The starting design is an 82-residue minibinder with three helices, set against phage tail assembly chaperone G from Enterococcus. Its second helix lies along a largely hydrophobic face of the target, its third runs beside a more polar edge, and its first touches a loop.

Target sequence: MAIKIKFKLNGKNRTFTQQTINARKMRKLFKFYSDMSKVENGETTKSELDVLDDMLILVENFFDDQDVNFDNLLDGLEATELMPTLQDVFEQVAQLGQDEKKI

Starting design: MRRREEAEERFRSKYEAHRRMRESLTGASPFQLLMFDLMFLGIALAYRAYVALGGGSPEEILERLEEYEESYERLYRRLKRR

Folding the sequences together gives this model.
């Protein structure tokens, strides 16, 4: 399960690829969804900014490449690129698009 | 291999249902729509983990699916209301 993210780093558009998502990374994603369920159930309160920060931290944790981190993501994405970029990464992790059939 | 195909078809049906529900949320903000999509992604991830493990620990995965689906449906009802 390979995932990719694209953002500007040191003045250049870069593409980063994470080849696999191991069980530890998946567990952190499940913890995020558990927290979101608590917010939705009214058990806790989180601001939209806090949720956005959590998403950025998750993306940082998906990639072994240290250049994929919270600050570089915030600096390397235009304001209009942020939400679509996050959604694209999470869709890749969940494989919501159709996968190519392997023969 | 037959089980994998059946699981993928069930997931595709859930994905199509999600798209229809999303289209009905005409008053939701871009952030609200992202949240709705992320709650569905949690369901999709748990479901794919269940398939990948071949039903390895089905009780725990089923509990996660139920929890996520309840929260997902609750969010849908809130967003559809306003």
């Amino acid at each position: 399960m390979a995932i990719k993210i694209k953002f500007k780093l040191n003045g250049k558009n870069r593409t980063f690829t994470q080849q696999t998502i191991n069980a530890r990374k998946m567990r952190k994603l499940f913890k995020f969804y558990s927290d979101m369920s608590k917010v939705e159930n009214g058990e806790t309160t989180k601001s939209e900014l806090d949720v956005l920060d959590d998403m950025l931290i998750l993306v940082e944790n998906f990639f072994d490449d240290q250049d994929v981190n919270f600050d570089n993501l915030l600096d390397g994405l235009e304001a209009t690129e942020l939400m679509p970029t996050l959604q694209d990464v999470f869709e890749q992790v969940a494989q919501l698009g159709q996968d190519e059939k392997k023969i | 291999m037959r089980r994998r195909e059946e699981a993928e078809e069930r997931f595709r049906s859930k994905y199509e249902a999600h798209r229809r529900m999303r289209e009905s949320l005409t008053g939701a903000s871009p952030f609200q729509l992202l949240m709705f999509d992320l709650m569905f992604l949690g369901i999709a991830l748990a479901y794919r983990a269940y398939v990948a493990l071949g039903g390895g620990s089905p009780e725990e995965i089923l509990e996660r699916l139920e929890e996520y689906e309840e929260s997902y449906e609750r969010l849908y009802r809130r967003l559809k209301r306003r």

On helix 2, the binder's L34, L38, L41 and L45 cover a surface that includes the target's F30, M55, M83 and F90. Helix 3 reaches the target's Y33, S37, E40 and N41, while helix 1 meets its L96. All structures and binding effects here are predictions from evaluating computer-modelled interfaces, not measurements.

The first mutant is G42L/E67Q. The binder's G42, on helix 2, only grazes the target's Y33, and its E67, on helix 3, just brushes the target's S37. The mutant underperforms the starting design in silico. It has no reliable modelled pose, so we can only infer that leucine may be too bulky for the space beside that tyrosine.

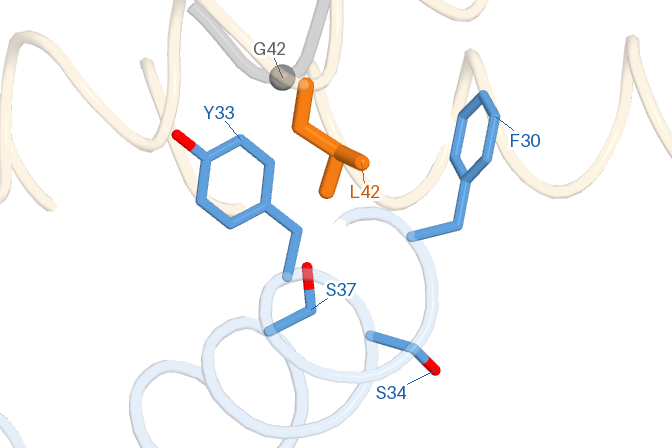
G42L near target F30, Y33, S34 and S37, with the old side chain in gray, the new one in orange and target residues in blue. Dashes in these pictures mark polar contacts in a single prediction; the discussion ignores those that don't recur across predictions.

F11L/L38E/A44Q/E67A involves all three helices. Binder F11 and A44 rest on target L96, L38 sits against target M55 and F90, and E67 skims target S37. In silico, this combination underperforms the start. Its placement is uncertain, but putting a charged glutamate among hydrophobic side chains is a plausible cost.

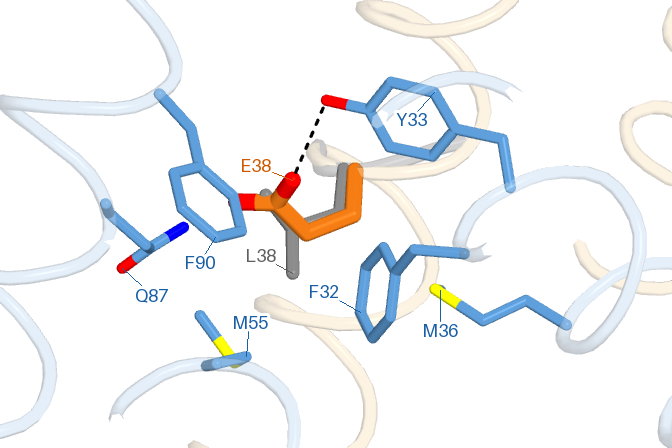
L38E among target Y33, M36, M55 and F90.

L45A/S71A places alanine at two sites. Binder L45 touches target L29 and F30, and S71 hydrogen-bonds to target S37. The mutant comes out about level with the starting design and is not kept. No dependable pose emerges, though the tie suggests that neither original side chain is essential.

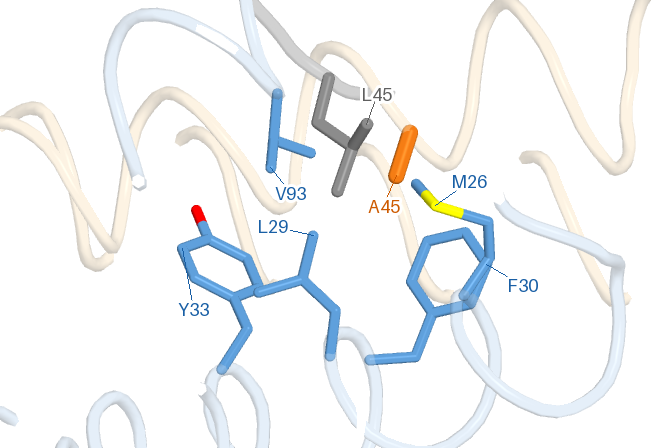
L45A beside target M26, L29, F30 and Y33.

Y15I/F31Q replaces two binder aromatics: Y15 on helix 1, which leans on target L96, and F31 on helix 2, which meets target E48, V51 and M83. It underperforms the start in silico. Losing broad ring surfaces may matter, but the modelled complex is too uncertain to show it.

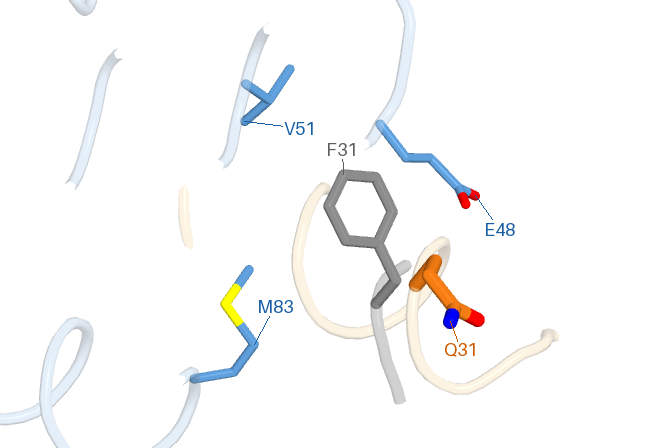
F31Q with target E48, V51 and M83.

On helix 3, L75M/R78Q changes two neighbours of target E40. Binder L75 touches it and hydrogen-bonds to it through the backbone, while R78 forms a salt bridge with it. The pair underperforms the start in silico. There is no trustworthy pose, but neutral glutamine cannot preserve the charge pairing, a likely source of the loss.

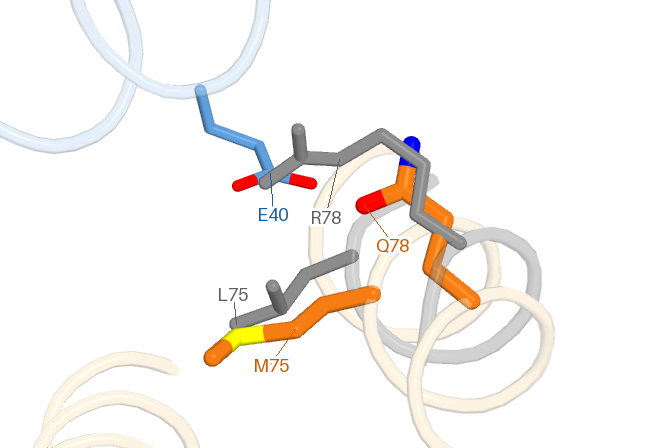
L75M and R78Q next to target E40.

F31L/D37V/G42S/A44L runs along helix 2. Binder F31 contacts target E48, V51 and M83, D37 hydrogen-bonds to target Q87, G42 grazes target Y33, and A44 touches target L96. This mutant underperforms in silico, leaving the start as the best design so far. With four replacements and no settled pose, the cause cannot be assigned.

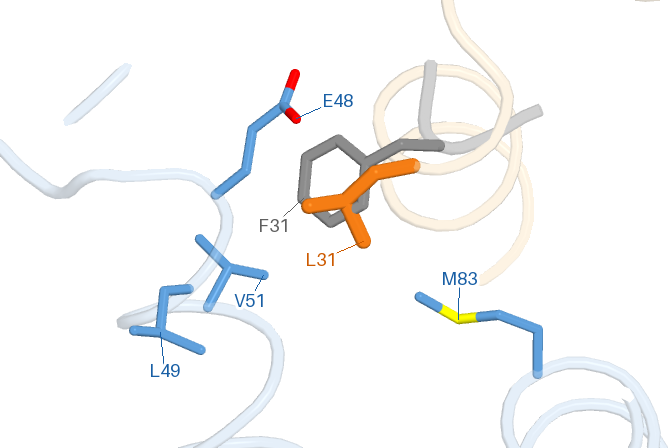
F31L near target E48, L49, V51 and M83.

In M35Y/D37L, the binder residues replaced are a methionine lying against target M36 and the aspartate bonded to target Q87. The result underperforms the start in silico. Its new contacts are unclear, although leucine cannot make aspartate's side-chain hydrogen bond, and a rigid tyrosine may fit less easily than a flexible methionine.

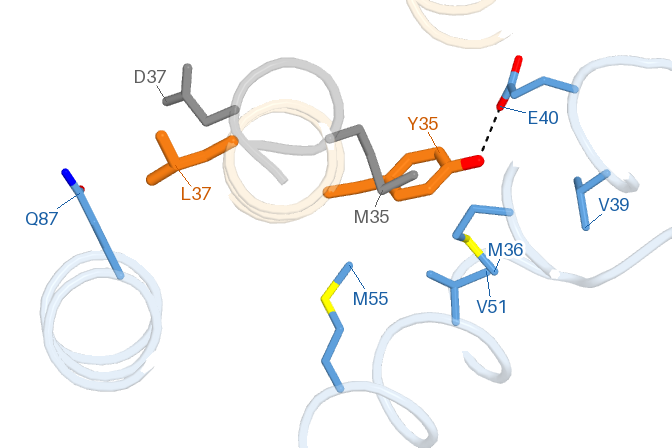
M35Y and D37L with target M36, V51, M55 and Q87.

R48N is a single replacement toward the end of helix 2, where the binder's arginine hydrogen-bonds to the backbone of target A94. It outperforms the start in silico and becomes the best design so far. Asparagine keeps that bond and adds one to target Q98, so a shorter polar side chain may suit this spot. The wider interface shifts too: binder Y68 gains a hydrogen bond to target S34, while D37 loses its bond to target Q87.

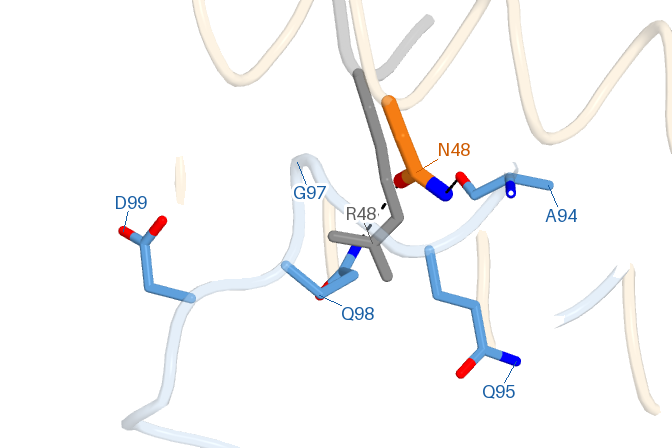
R48N beside target A94, Q95 and Q98.

With N48 carried forward, L34H changes a helix 2 leucine that rests on target M83 and Q87. In silico it underperforms the best design so far. Histidine touches target M83 and P84 and hydrogen-bonds to Q87, but the bonds from binder N48 to target Q98 and from binder Y68 to target S34 disappear. Those distant losses may outweigh the local gains.

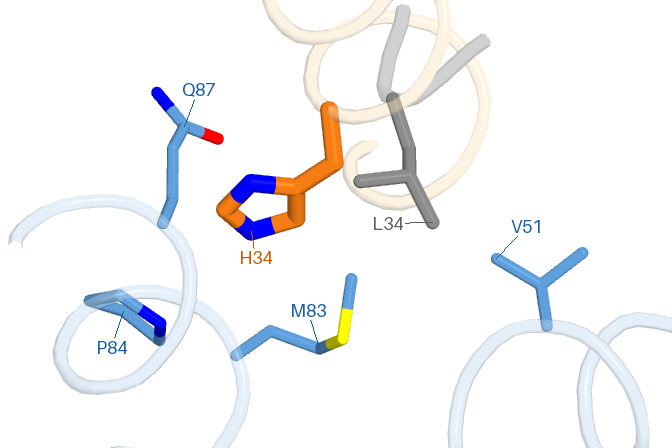
L34H among target V51, M83, P84 and Q87.

L34Y/D37N/R74K/L75M replaces the same leucine, along with binder D37, now only brushing target Q87, R74, bonded to target N41, and L75, set against target E40. The mutant outperforms the best design so far in silico, and all four replacements stay. Y34 spreads over target M83, P84 and Q87, N37 restores the hydrogen bond to Q87, and K74 and M75 both touch target E40. The broad ring and the neutral amide plausibly help, though no replacement is tested alone.

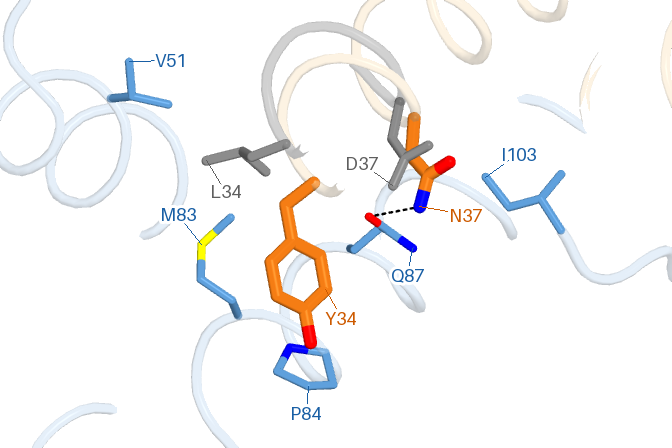
L34Y and D37N with target M83, P84, Q87 and I103.

Next comes L45A/Y68F. Binder L45 now contacts target M26, L29, F30, Y33 and A94, while Y68 lies on target F30, Y33 and S34, hydrogen-bonding to S34 and the F30 backbone. This pair outperforms in silico and becomes the best design so far. A45 touches only target A94, F68 keeps the ring contacts, and binder E67 picks up a bond to target S34. Since L45A was also part of an earlier tie, the leucine seems dispensable, and any benefit from trimming it may depend on its neighbours.

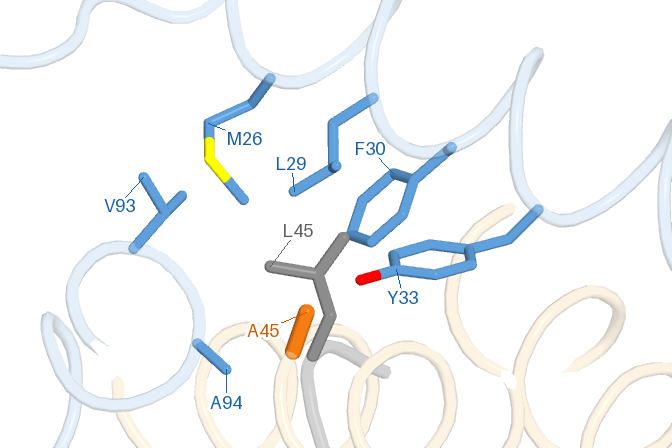
L45A near target L29, F30, Y33 and A94.

F11E/L53I alters binder F11, which at this stage just skims target A94 and Q98, and L53 on helix 2, which has no lasting target contact. It underperforms the best design so far by a wide margin in silico, and no reliable pose remains. Such light contacts do not explain the drop. Perhaps F11 helps hold the binder's own helices together, a job glutamate would do poorly.

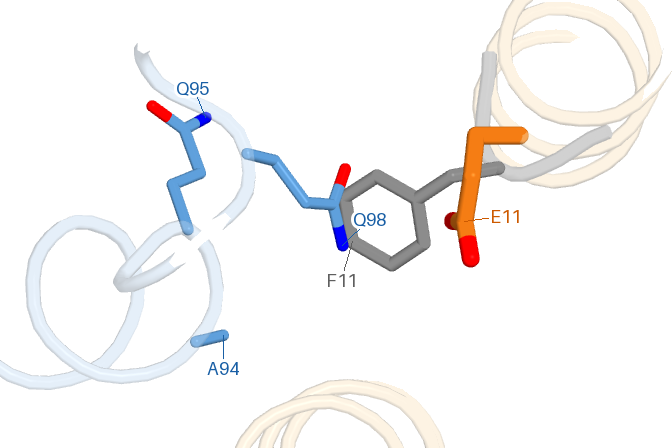
F11E with target A94, Q95 and Q98.

L38I/S71A changes the central binder leucine, lying on target M36, M55 and F90, and the serine bonded to target S37. The mutant outperforms the best design so far in silico, so both replacements are carried forward. I38 contacts target Y33, M55, Q87 and F90, and its backbone hydrogen-bonds to Y33. A71 nestles against target S37 and E40, and binder M39 now reaches target Y33. Isoleucine's different branching may give a closer hydrophobic fit, though alanine could share the credit.

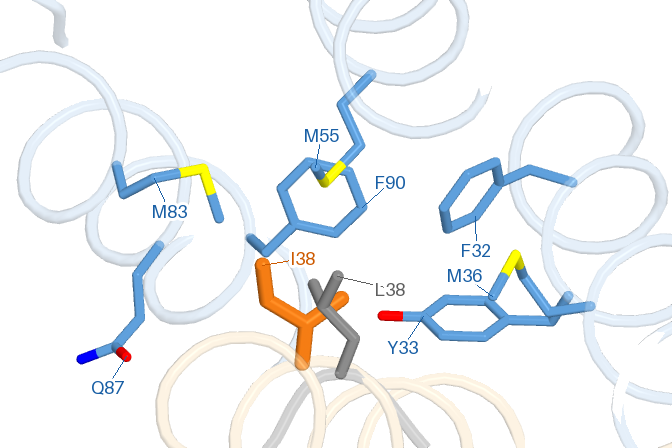
L38I among target Y33, M36, M55, Q87 and F90.

In E8K/R22N/L41I/M75L, binder E8 and R22 on helix 1 make no steady contact with the target, L41 sits on target F90, E91 and A94, and M75 meets target E40. The set underperforms the best design so far in silico. K8 and N22 stay off the interface and L75 keeps methionine's contacts, but I41 loses target A94. This position may need leucine's reach.

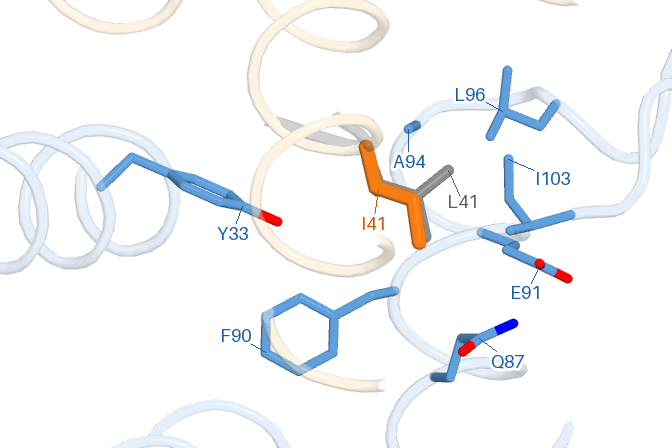
L41I beside target F90, E91 and A94.

E8Q/R19Q/F31V/A49N combines two helix 1 positions outside the interface with binder F31, on target E48 and M83, and A49, on target F30. Against the best design so far, it underperforms in silico. V31 makes no lasting contact, N49 shifts to target M26, and binder M39 loses target Y33. Valine may be too short, and asparagine too polar for a spot beside a phenylalanine ring.

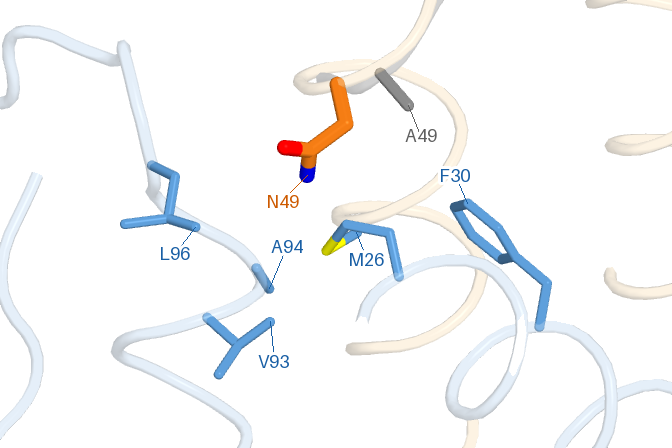
A49N near target M26, F30, V93 and A94.

E60Y/R64W puts aromatics on helix 3, where binder E60 has no regular target partner and R64 lightly brushes target F30 and S34. The mutant roughly matches the best design so far in silico and is set aside. W64 and binder A45 both come to rest on target F30, while Y60 stays clear. The added contact brings no evident gain in predicted binding.

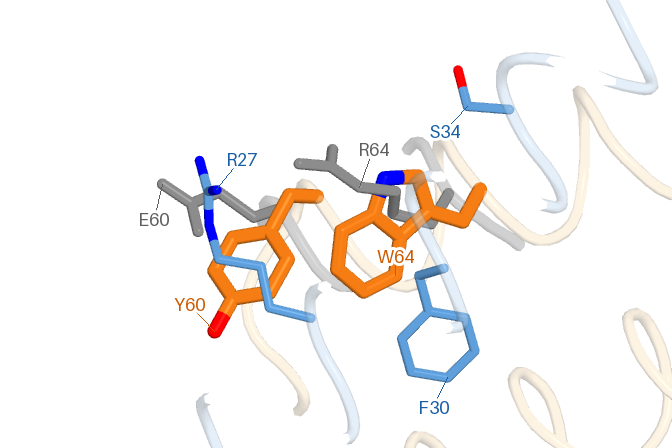
R64W and E60Y with target R27, F30 and S34.

E70N removes a charge from a helix 3 position with no persistent target contact. Performance in silico is essentially unchanged, and the best design so far stands. Asparagine does not engage the target either, which probably explains the tie.

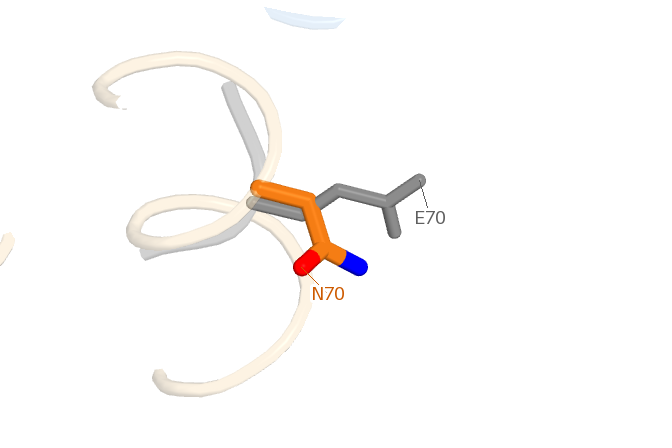
E70N on the binder, with no target residue near enough to draw.

The best design overall is therefore L34Y/D37N/L38I/L45A/R48N/Y68F/S71A/R74K/L75M. It far outperforms the start in silico, and its interface is modelled with confidence.

Final design: MRRREEAEERFRSKYEAHRRMRESLTGASPFQLYMFNIMFLGIAAAYNAYVALGGGSPEEILERLEEFEEAYEKMYRRLKRR

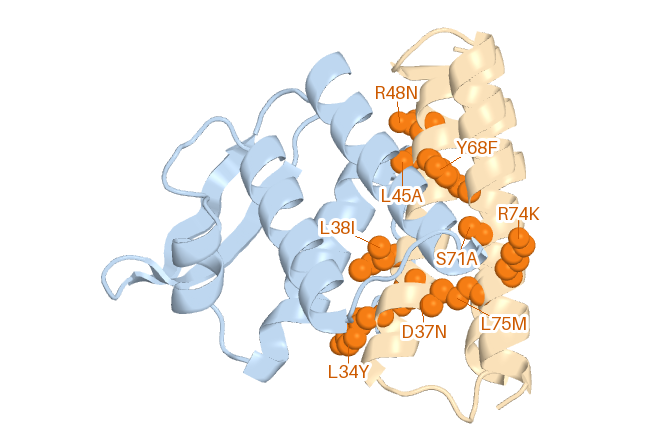
The whole final complex, with the target in pale blue, the binder in pale orange and side chains that differ from the start as orange spheres.

The predictions favor a binder that centres a hydrophobic helix on the target's Y33, M55 and F90, with isoleucine at binder position 38, leucine at 41 and methionines at 35 and 39. Aromatics at 31 and 34 cover the region around target M83. Asparagine suits position 37, where it hydrogen-bonds to target Q87, and position 48, where it ends up against target L96 and is the only replacement shown to help on its own. Small residues serve at 42, 45 and 49.

Along helix 3, the favored pattern is a phenylalanine at 68 against target F30 and Y33, an alanine at 71, a methionine at 75 beside target E40, and polar partners at the edge: binder E67 for target S34, K74 for target N41 and R78 for target E40.

The predictions disfavor histidine at binder position 34. More tentatively, because these replacements came in groups, they argue against negative charge at 11 or 38, bulk at 42, isoleucine at 41, and losing the ring at 31 or the positive charge at 78. Extra aromatics at the margin offer little, and expected binding seems to depend more on how well side chains fit than on how much they touch.